The target is 4-amino-4-deoxychorismate lyase from Deferribacterales, in the form of this chain, which may be one domain of it: MCLLIETIKLQNGIFHNLDYHNERLNNSRKNIFKKSEPLDLYSYLREFDYPKKGLFKVRVEYAENFKNTSFVSYTPVTITSLKVVINNNISYYYKYADRKCFQNIITGKNEEAIIIKNGFVTDCTYANLAFSDGKSWFTPNTYLLNGTKRQLYIDRGEIIPVEMRVKDIFHFKKVSLINSMLDLKEVCISTENIRK
The binder is an 80-residue minibinder, and the first parent was: MRRRLHEAYFFLQYYDPATGEDLELFVVADVFDNGDIDVEVVDQLDPEDLTPVEGVPDSLLDGLRQVVADDLEDLVRPDR

The predicted pose of the binder on its target:
Amino acid sequence: MCLLIETIKLQNGIFHNLDYHNERLNNSRKNIFKKSEPLDLYSYLREFDYPKKGLFKVRVEYAENFKNTSFVSYTPVTITSLKVVINNNISYYYKYADRKCFQNIITGKNEEAIIIKNGFVTDCTYANLAFSDGKSWFTPNTYLLNGTKRQLYIDRGEIIPVEMRVKDIFHFKKVSLINSMLDLKEVCISTENIRK
Amino acid sequence: MRRRLHEAYFFLQYYDPATGEDLELFVVADVFDNGDIDVEVVDQLDPEDLTPVEGVPDSLLDGLRQVVADDLEDLVRPDR
């Protein structure tokens, strides 16, 4: 059974970016399960008396229909360094619950991987990437998975999708990890702290 | 003295191998820094009113604890 997930930020009783999550869910359902009738995350989630205070990671599992759902108190991650990892065979085009494709990418404490596929910069194992030249922010157009936050920032004109090769990394000054739980600049690392 | 790292609220579709039944459960869990995971079946997911369901077999609680433990890395990791 192909099981997919949406990871949604719930902060002080407010679900963030829910329209982007709902769109991705329904696009994935159409493409994988051939289900054109949309599900509605808002209607589904409001059936729970979910936490109204604090920061939670909401995990909605689904296939043709909604499955398990969790609300877990979230502690922000600390990432201080990145390492370059080459993996030309990796594929993660839908947000599968099964993450076995990442199992061989080994990182240290407070370290994440920048995954290079066929010479191009893609993602970290759980985040999209944005790079700054000191003036603007750019994101690889060769992502593995188009994160909902990545697309939000593109639509708002805050990051610019570009072709980015591994050699281009060190022409930028900073890199930021972005995902549903991490905003642009929240985890921000000097490109000098990227290991080859 | 153990410290709570996470509080978690679940709506679970759970197959109980002890009874052969498919269940829909509201579960609360606390995850501690020493690796302990406490679970409780509740009648609703309201953080202000977590009334326990009575008579929950220990075998079910053990299975639910294992579900939380098996998924823990995925449950607490930020995702895109």
């Amino acid at each position: 059974m192909c099981l997919l997930i949406e990871t949604i930020k719930l902060q002080n009783g407010i679900f963030h970016n829910l329209d982007y999550h709902n769109e991705r869910l329904n696009n994935s359902r159409k493409n994988i399960f051939k289900k054109s009738e949309p599900l509605d995350l808002y209607s589904y989630l409001r059936e729970f008396d979910y936490p109204k205070k604090g920061l939670f990671k909401v995990r909605v599992e689904y296939a043709e229909n909604f499955k398990n759902t969790s609300f877990v108190s979230y502690t922000p991650v600390t990432i201080t360094s990145l390492k370059v990892v080459i993996n030309n065979n990796i594929s993660y085009y839908y947000k599968y619950a099964d993450r076995k494709c990442f199992q061989n990418i080994i990182t240290g404490k407070n370290e994440e991987a920048i995954i290079i596929k066929n010479g191009f910069v893609t993602d970290c194992t759980y985040a999209n990437l944005a790079f700054s030249d000191g003036k603007s922010w750019f994101t690889p157009n060769t992502y593995l998975l188009n994160g909902t936050k990545r697309q939000l920032y593109i639509d708002r004109g805050e990051i610019i999708p570009v072709e980015m090769r591994v050699k281009d990394i060190f022409h930028f000054k900073k890199v930021s990890l972005i995902n549903s739980m991490l905003d642009l600049k929240e985890v921000c690392i000097s490109t000098e702290n990227i290991r080859k | 003295m153990r410290r709570r790292l996470h509080e978690a609220y679940f709506f679970l579709q759970y197959y109980d191998p002890a009874t052969g039944e498919d269940l829909e459960l509201f579960v609360v869990a606390d995850v501690f820094d020493n690796g302990d995971i406490d679970v409780e079946v509740v009648d609703q997911l309201d953080p202000e009113d977590l009334t326990p369901v009575e008579g929950v077999p220990d075998s079910l609680l053990d299975g639910l604890r294992q579900v939380v433990a098996d998924d823990l890395e995925d449950l607490v990791r930020p995702d895109r």
Nothing described here was made or tested in a laboratory; structures and binding effects alike are computed predictions.

## Mutant 1: E7I

E7I, compared with the parent, was predicted to preserve affinity for the target, so the parent stayed as it was. Glu7 sat on the binder's first strand, where its backbone hydrogen-bonded to both the backbone and the side chain of the target's Ser73, while its side chain lay against the target's Phe56. Ile7 kept both backbone bonds and lost the Phe56 contact. The likely reason for the even result is that this position worked mainly through its backbone, which the mutation left in place.

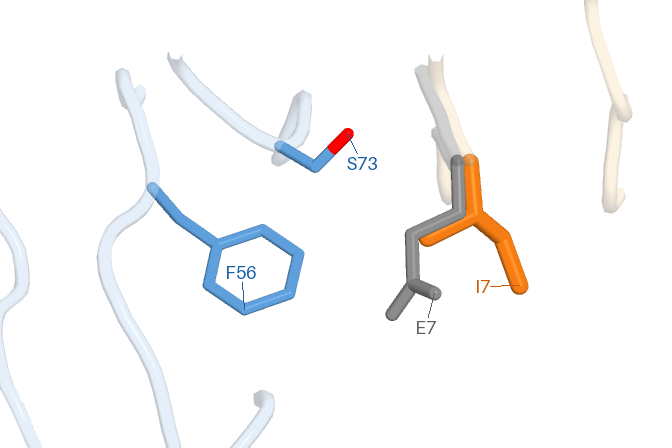
Close-up of E7I, with the old side chain in gray, the new one in orange and the target's Phe56 and Ser73 in blue. Throughout, dashed lines are the polar contacts of just the one model drawn; the text follows the consensus of the predictions, so the two can differ.

## Mutant 2: E7R + R80E

Swapped into the parent, the E7R + R80E change was predicted to impair binding to the target severely, and it was not carried forward. Arg80, in the loop at the binder's C-terminus, had formed a salt bridge with the target's Asp123, and its side chain had hydrogen-bonded to the backbone of Cys124 and Thr125. The model could not place the mutant reliably, so there were no new contacts to read. Glu80 would have brought a negative charge toward Asp123, a plausible cause, but E7R changed at the same time and its share is unknown.

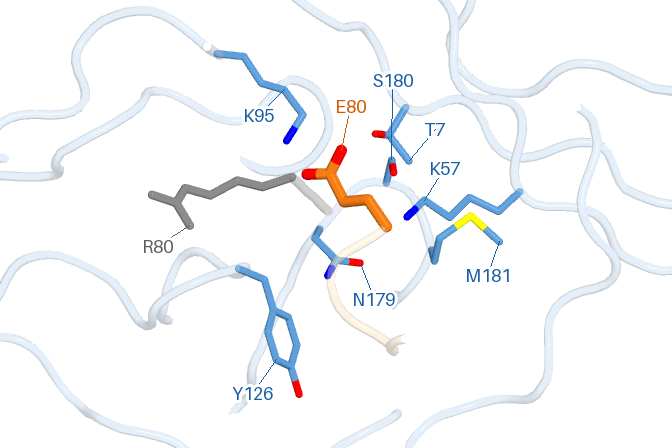
Close-up of R80E, laid onto the earlier design's pose, with the target's Thr7, Lys57, Lys95, Tyr126, Asn179, Ser180 and Met181.

## Mutant 3: A8M + F11R + Q13E + D46N

Change: A8M + F11R + Q13E + D46N. The predicted effect on the binder's hold on the target was neither tighter nor looser, and the parent was kept. On the first strand, Met8 still touched the target's Val72, as Ala8 had. Arg11 stayed against Phe48, kept the backbone pairing with Thr69 and added a side-chain hydrogen bond to the backbone of Lys67. Glu13 held its backbone bond to Asn68 but lost contact with Lys67. In the loop, Asn46 stayed on the target's Asp49 without the old like-charge clash. With so much of the interface preserved, an even result was unsurprising, though gains and losses may also have canceled.

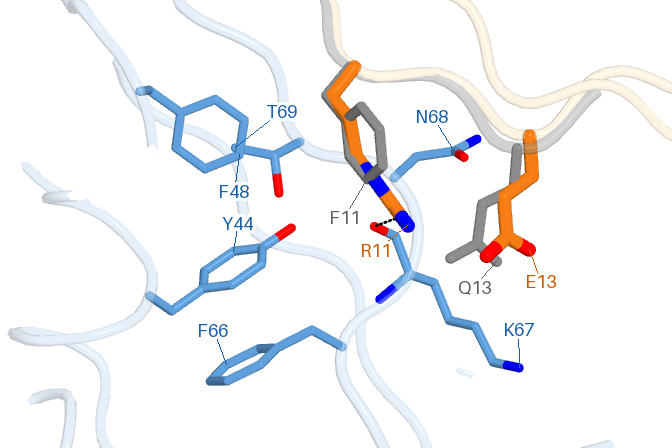
Close-up of F11R and Q13E, with the target's Tyr44, Phe48, Phe66, Lys67, Asn68 and Thr69.

## Mutant 4: L5V

For L5V, binding was predicted to hold steady versus the parent, which remained in place. Leu5, at the start of the first strand, only grazed the target's Ser73 and Thr75, and Val5 did the same. Exchanging one greasy side chain for a slightly smaller one at the edge of the interface probably had little to disturb.

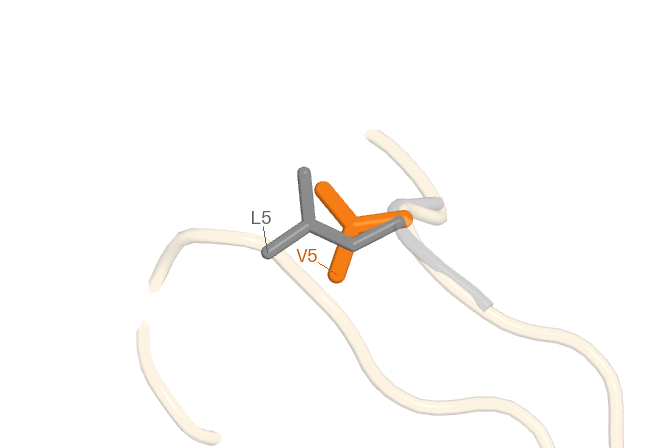
Close-up of L5V, where no target residue is close enough to be drawn.

## Mutant 5: Y9H + Q13N + F26W + D79W

Y9H + Q13N + F26W + D79W, compared with the parent, was predicted to reduce affinity for the target by a large margin, and the parent was retained. Tyr9 had rested on the target's Pro51, Phe56 and Phe71; Gln13 had touched Lys67; Phe26, on the second strand, had covered Phe48. Asp79, near the C-terminus, had formed salt bridges with Lys57 and Lys95 and a hydrogen bond with Thr7. No trustworthy pose came back for the mutant. Trp79 could not have replaced the lost negative charge, which may have contributed, but four simultaneous mutations cannot be told apart.

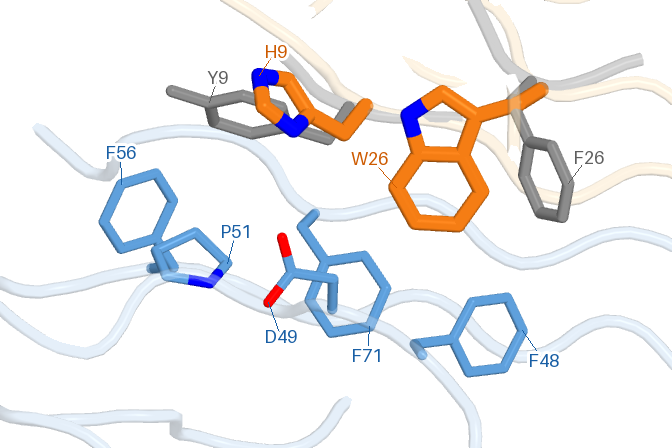
Close-up of Y9H and F26W, with the target's Phe48, Asp49, Pro51, Phe56 and Phe71.

## Mutant 6: E7P + F11V

Swapped into the parent, the E7P + F11V change was predicted to impair binding to the target severely, so it was dropped. Both residues lay on the first strand, Glu7 paired with the target's Ser73 and Phe11 paired with Thr69 while covering Phe48. Again the model gave no dependable pose. Proline fits poorly into a paired strand, so E7P is a reasonable suspect, but the smaller Val11 may also have cost something.

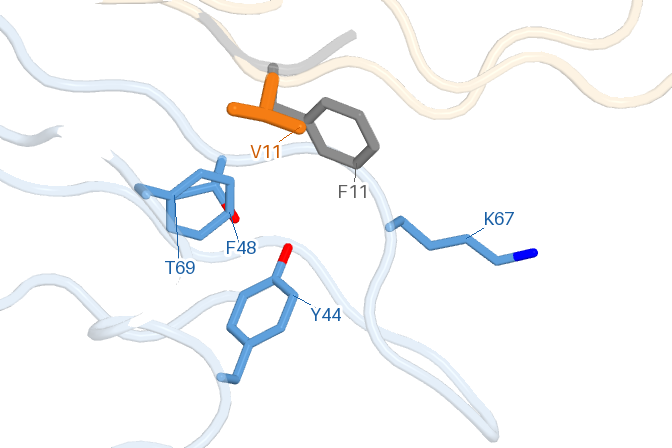
Close-up of F11V, with the target's Tyr44, Phe48, Lys67 and Thr69.

## Mutant 7: Q13L

Change: Q13L. The predicted effect on the binder's hold on the target was neither tighter nor looser, and the parent stood. Gln13, at the end of the first strand, had lain along the target's Lys67 and hydrogen-bonded through its backbone to Asn68. Leu13 did both. The side chain's polarity apparently mattered little here, since the contacts survived without it.

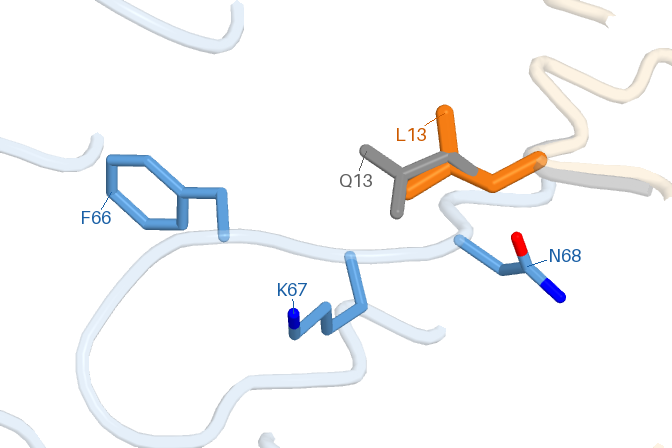
Close-up of Q13L, with the target's Phe66, Lys67 and Asn68.

## Mutant 8: D49R

For D49R, binding was predicted to improve over the parent, and this mutant became the new parent. The binder's Asp49, in a loop, had made no steady contact. Arg49 formed a salt bridge with the target's own Asp49. Nearby, Gln44 now touched that same aspartate, Asp46 paired with it through the backbone, and Glu48 reached Lys53. Some contacts were lost, including Glu7 on Phe56 and Pro47 on Tyr50. The simplest inference is that a positive charge suited this acidic spot better than a negative one.

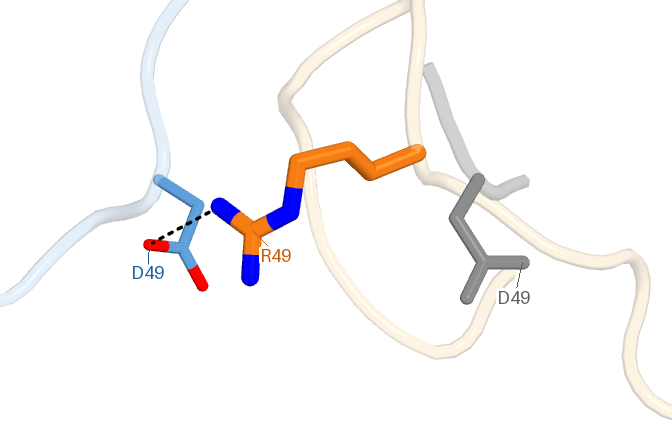
Close-up of D49R, with the target's Asp49.

## Mutant 9: E48D + R77P

E48D + R77P, compared with the new parent, was predicted to reduce affinity for the target, and it was set aside. Glu48 had formed a salt bridge with the target's Lys53; Asp48 made no steady contact in this model. Arg77, in the C-terminal loop, had hydrogen-bonded through its backbone to Lys57 and lain on Arg99 and Tyr126. Pro77 kept Tyr126, gained Val77 and lost the rest, and neighboring Leu75 lost its own backbone bond to Lys57. Those missing bonds probably hurt, though the pair does not show which mutation mattered more.

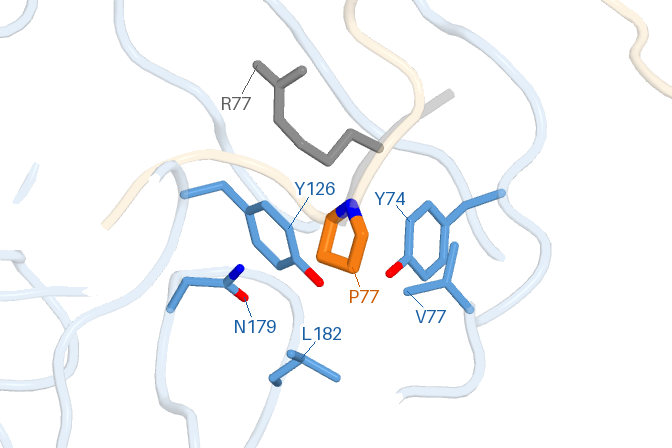
Close-up of R77P, with the old binder laid onto the new pose and the target's Tyr74, Val77, Tyr126, Asn179 and Leu182.

## Mutant 10: F11Y + F26L + P47R + R77K

Swapped into the parent, the F11Y + F26L + P47R + R77K change was predicted to impair binding to the target severely, and the parent was kept. Tyr11 actually gained contacts: it held Phe48 and Thr69, touched Phe71 and hydrogen-bonded through its side chain to the backbone of Asp49. The others lost ground. Leu26 no longer reached Phe48, Arg47 gave up Pro51, and Lys77 kept its backbone bond to Lys57 but left Arg99 and Tyr126. Lost packing is the likeliest explanation, with no single mutation to blame.

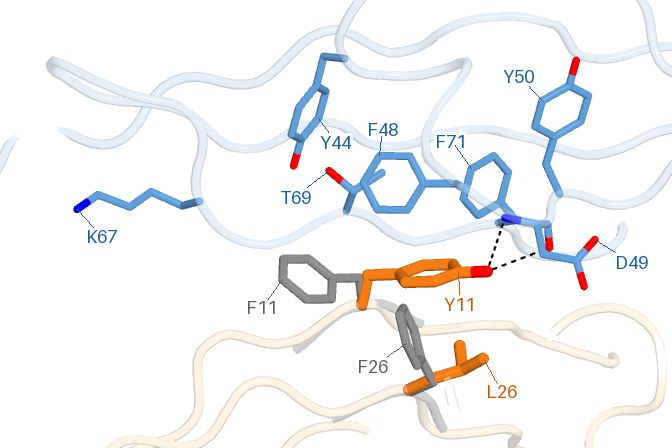
Close-up of F11Y and F26L, with the target's Tyr44, Phe48, Asp49, Tyr50, Lys67, Thr69 and Phe71.

## Mutant 11: Y9H

Change: Y9H. The predicted effect on the binder's hold on the target was much looser, and the parent was retained. Here the mutation stood alone. His9 kept its backbone pairing with the target's Phe71 and still touched that ring, but it lost Pro51 and Phe56. Farther off, His6 lost a hydrogen bond to the backbone of Ser73, and Asp79 lost a salt bridge with Arg99. Histidine is smaller and more polar than tyrosine, so it probably covered this greasy patch less well.

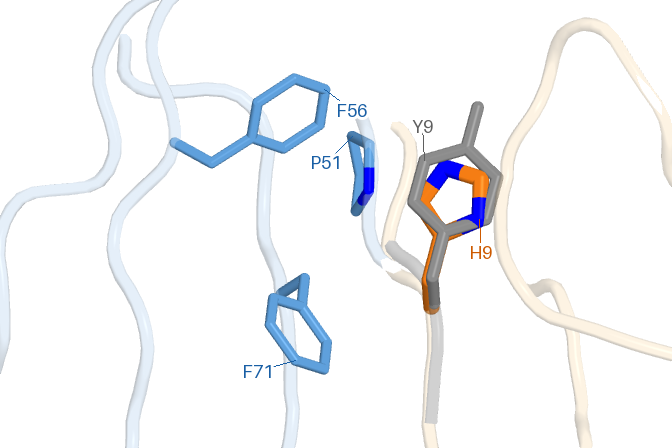
Close-up of Y9H, with the target's Pro51, Phe56 and Phe71.

## Mutant 12: E7I

For E7I, tried again in the newer parent, binding was predicted to hold steady, and the parent did not change. Glu7 now touched only Ser73 with its side chain, besides the two backbone bonds. Ile7 kept those bonds and lost the side-chain contact, while Glu48 drew away from Lys53. As before, the preserved backbone pairing probably accounted for the even outcome.

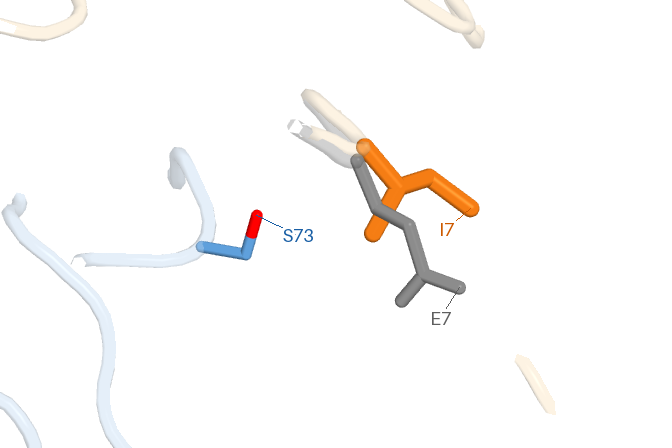
Close-up of E7I in the newer parent, with the target's Ser73.

## Mutant 13: A8M + R80F

A8M + R80F, compared with the parent, was predicted to enhance affinity for the target, and it became the new parent. Met8 stayed on Val72. Phe80 gave up Arg80's salt bridge with Asp123 and its side-chain hydrogen bonds to the backbone of Cys124 and Thr125, but it kept the backbone pairing with Tyr126. It lay against Tyr92, Lys95, Asp123, Thr125, Tyr126, Ala127 and Leu145. An aromatic ring plausibly suited the tyrosines and leucine there, though A8M may have shared in the gain.

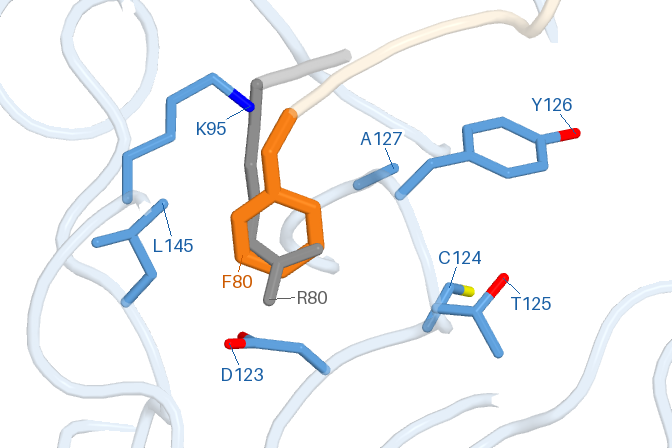
Close-up of R80F, with the target's Lys95, Asp123, Cys124, Thr125, Tyr126, Ala127 and Leu145.

## Mutant 14: F10H + D46N + E48D + L50N

Swapped into the parent, the F10H + D46N + E48D + L50N change was predicted to boost binding to the target, and it was carried forward as the parent. His10, on the first strand, added a hydrogen bond with the target's Ser70. Asn46 kept its backbone pairing with Asp49, added another hydrogen bond with that residue and touched Tyr50. Asp48 held the salt bridge with Lys53, and position 50 made no steady contact before or after. The added polar contacts may explain the gain, but the four mutations were never separated.

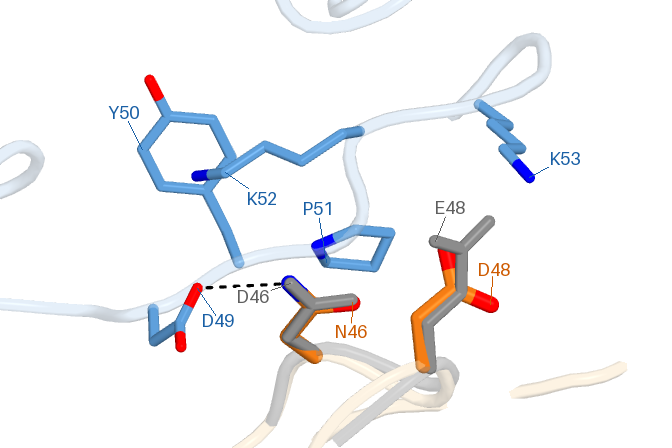
Close-up of D46N and E48D, with the target's Asp49, Tyr50, Pro51, Lys52 and Lys53.

## Mutant 15: L12Y

Change: L12Y. The predicted effect on the binder's hold on the target was neither tighter nor looser, and the parent stayed. Leu12, on the first strand, had lain on the target's Asn68, and Tyr12 did too. Phe80 lost its touch on Tyr92. The larger ring apparently found no useful new partner.

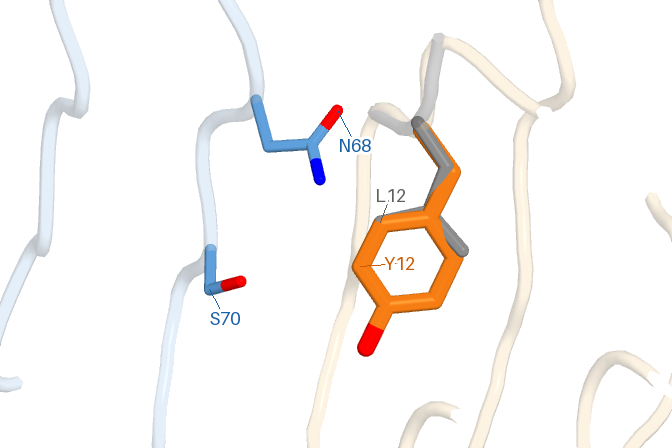
Close-up of L12Y, with the target's Asn68 and Ser70.

## Mutant 16: V76Q

For V76Q, binding was predicted to deteriorate versus the parent, which was therefore kept. Val76, near the end of the helix, only brushed the target's Lys57, and Gln76 did the same. The contacts do not explain the loss.

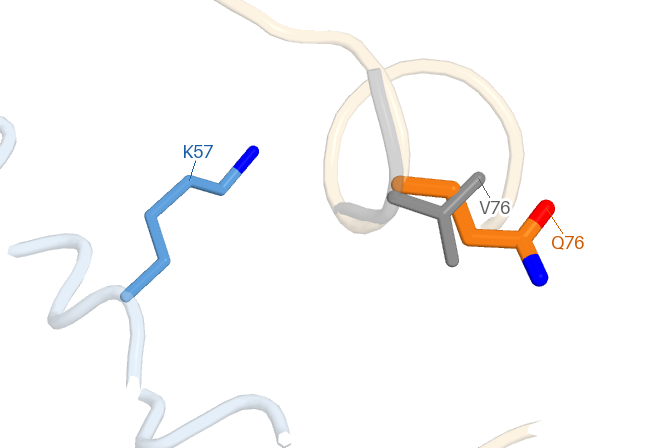
Close-up of V76Q, with the target's Lys57.

## The final design

The best design overall was mutant 14, which carried A8M + F10H + D46N + E48D + D49R + L50N + R80F relative to the start and was predicted to bind far better than it: MRRRLHEMYHFLQYYDPATGEDLELFVVADVFDNGDIDVEVVDQLNPDRNTPVEGVPDSLLDGLRQVVADDLEDLVRPDF

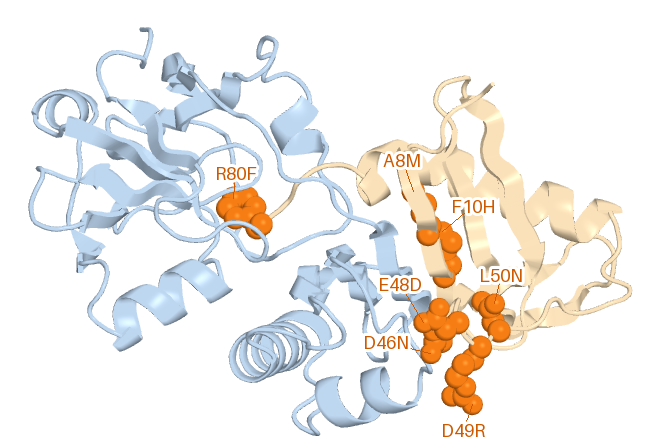
The whole final complex, with the target in pale blue, the binder in pale orange and the side chains that differ from the start as orange spheres.

## What this target wants from a binder

The predictions favor a first strand that pairs through its backbone with the target's Thr69, Phe71 and Ser73. Within it, position 9 needs a large aromatic such as tyrosine against Pro51, Phe56 and Phe71; histidine alone was costly. Positions 5, 7, 12 and 13 tolerated the single swaps tried, but proline at 7 is best avoided, a caution that rests on a double mutant. Phenylalanine at 11 and 26 covers Phe48. Arginine at 11 was tolerated within a group, while the other replacements at these two positions appeared only in groups that failed.

In the loop, the predictions favor a positive side chain at 49 facing the target's Asp49, and an acid at 48 near Lys53. Asparagine at 46 looks suitable, and so does histidine at 10 on the strand, though both rose with other mutations.

At the C-terminal end, an acid at 79 suits Lys95, and arginine at 77 is the safer choice. Position 80 accepted arginine and, in a pair that improved, phenylalanine; glutamate near Asp123 is a risk. Valine at 76 is worth keeping, even though its contacts do not show why.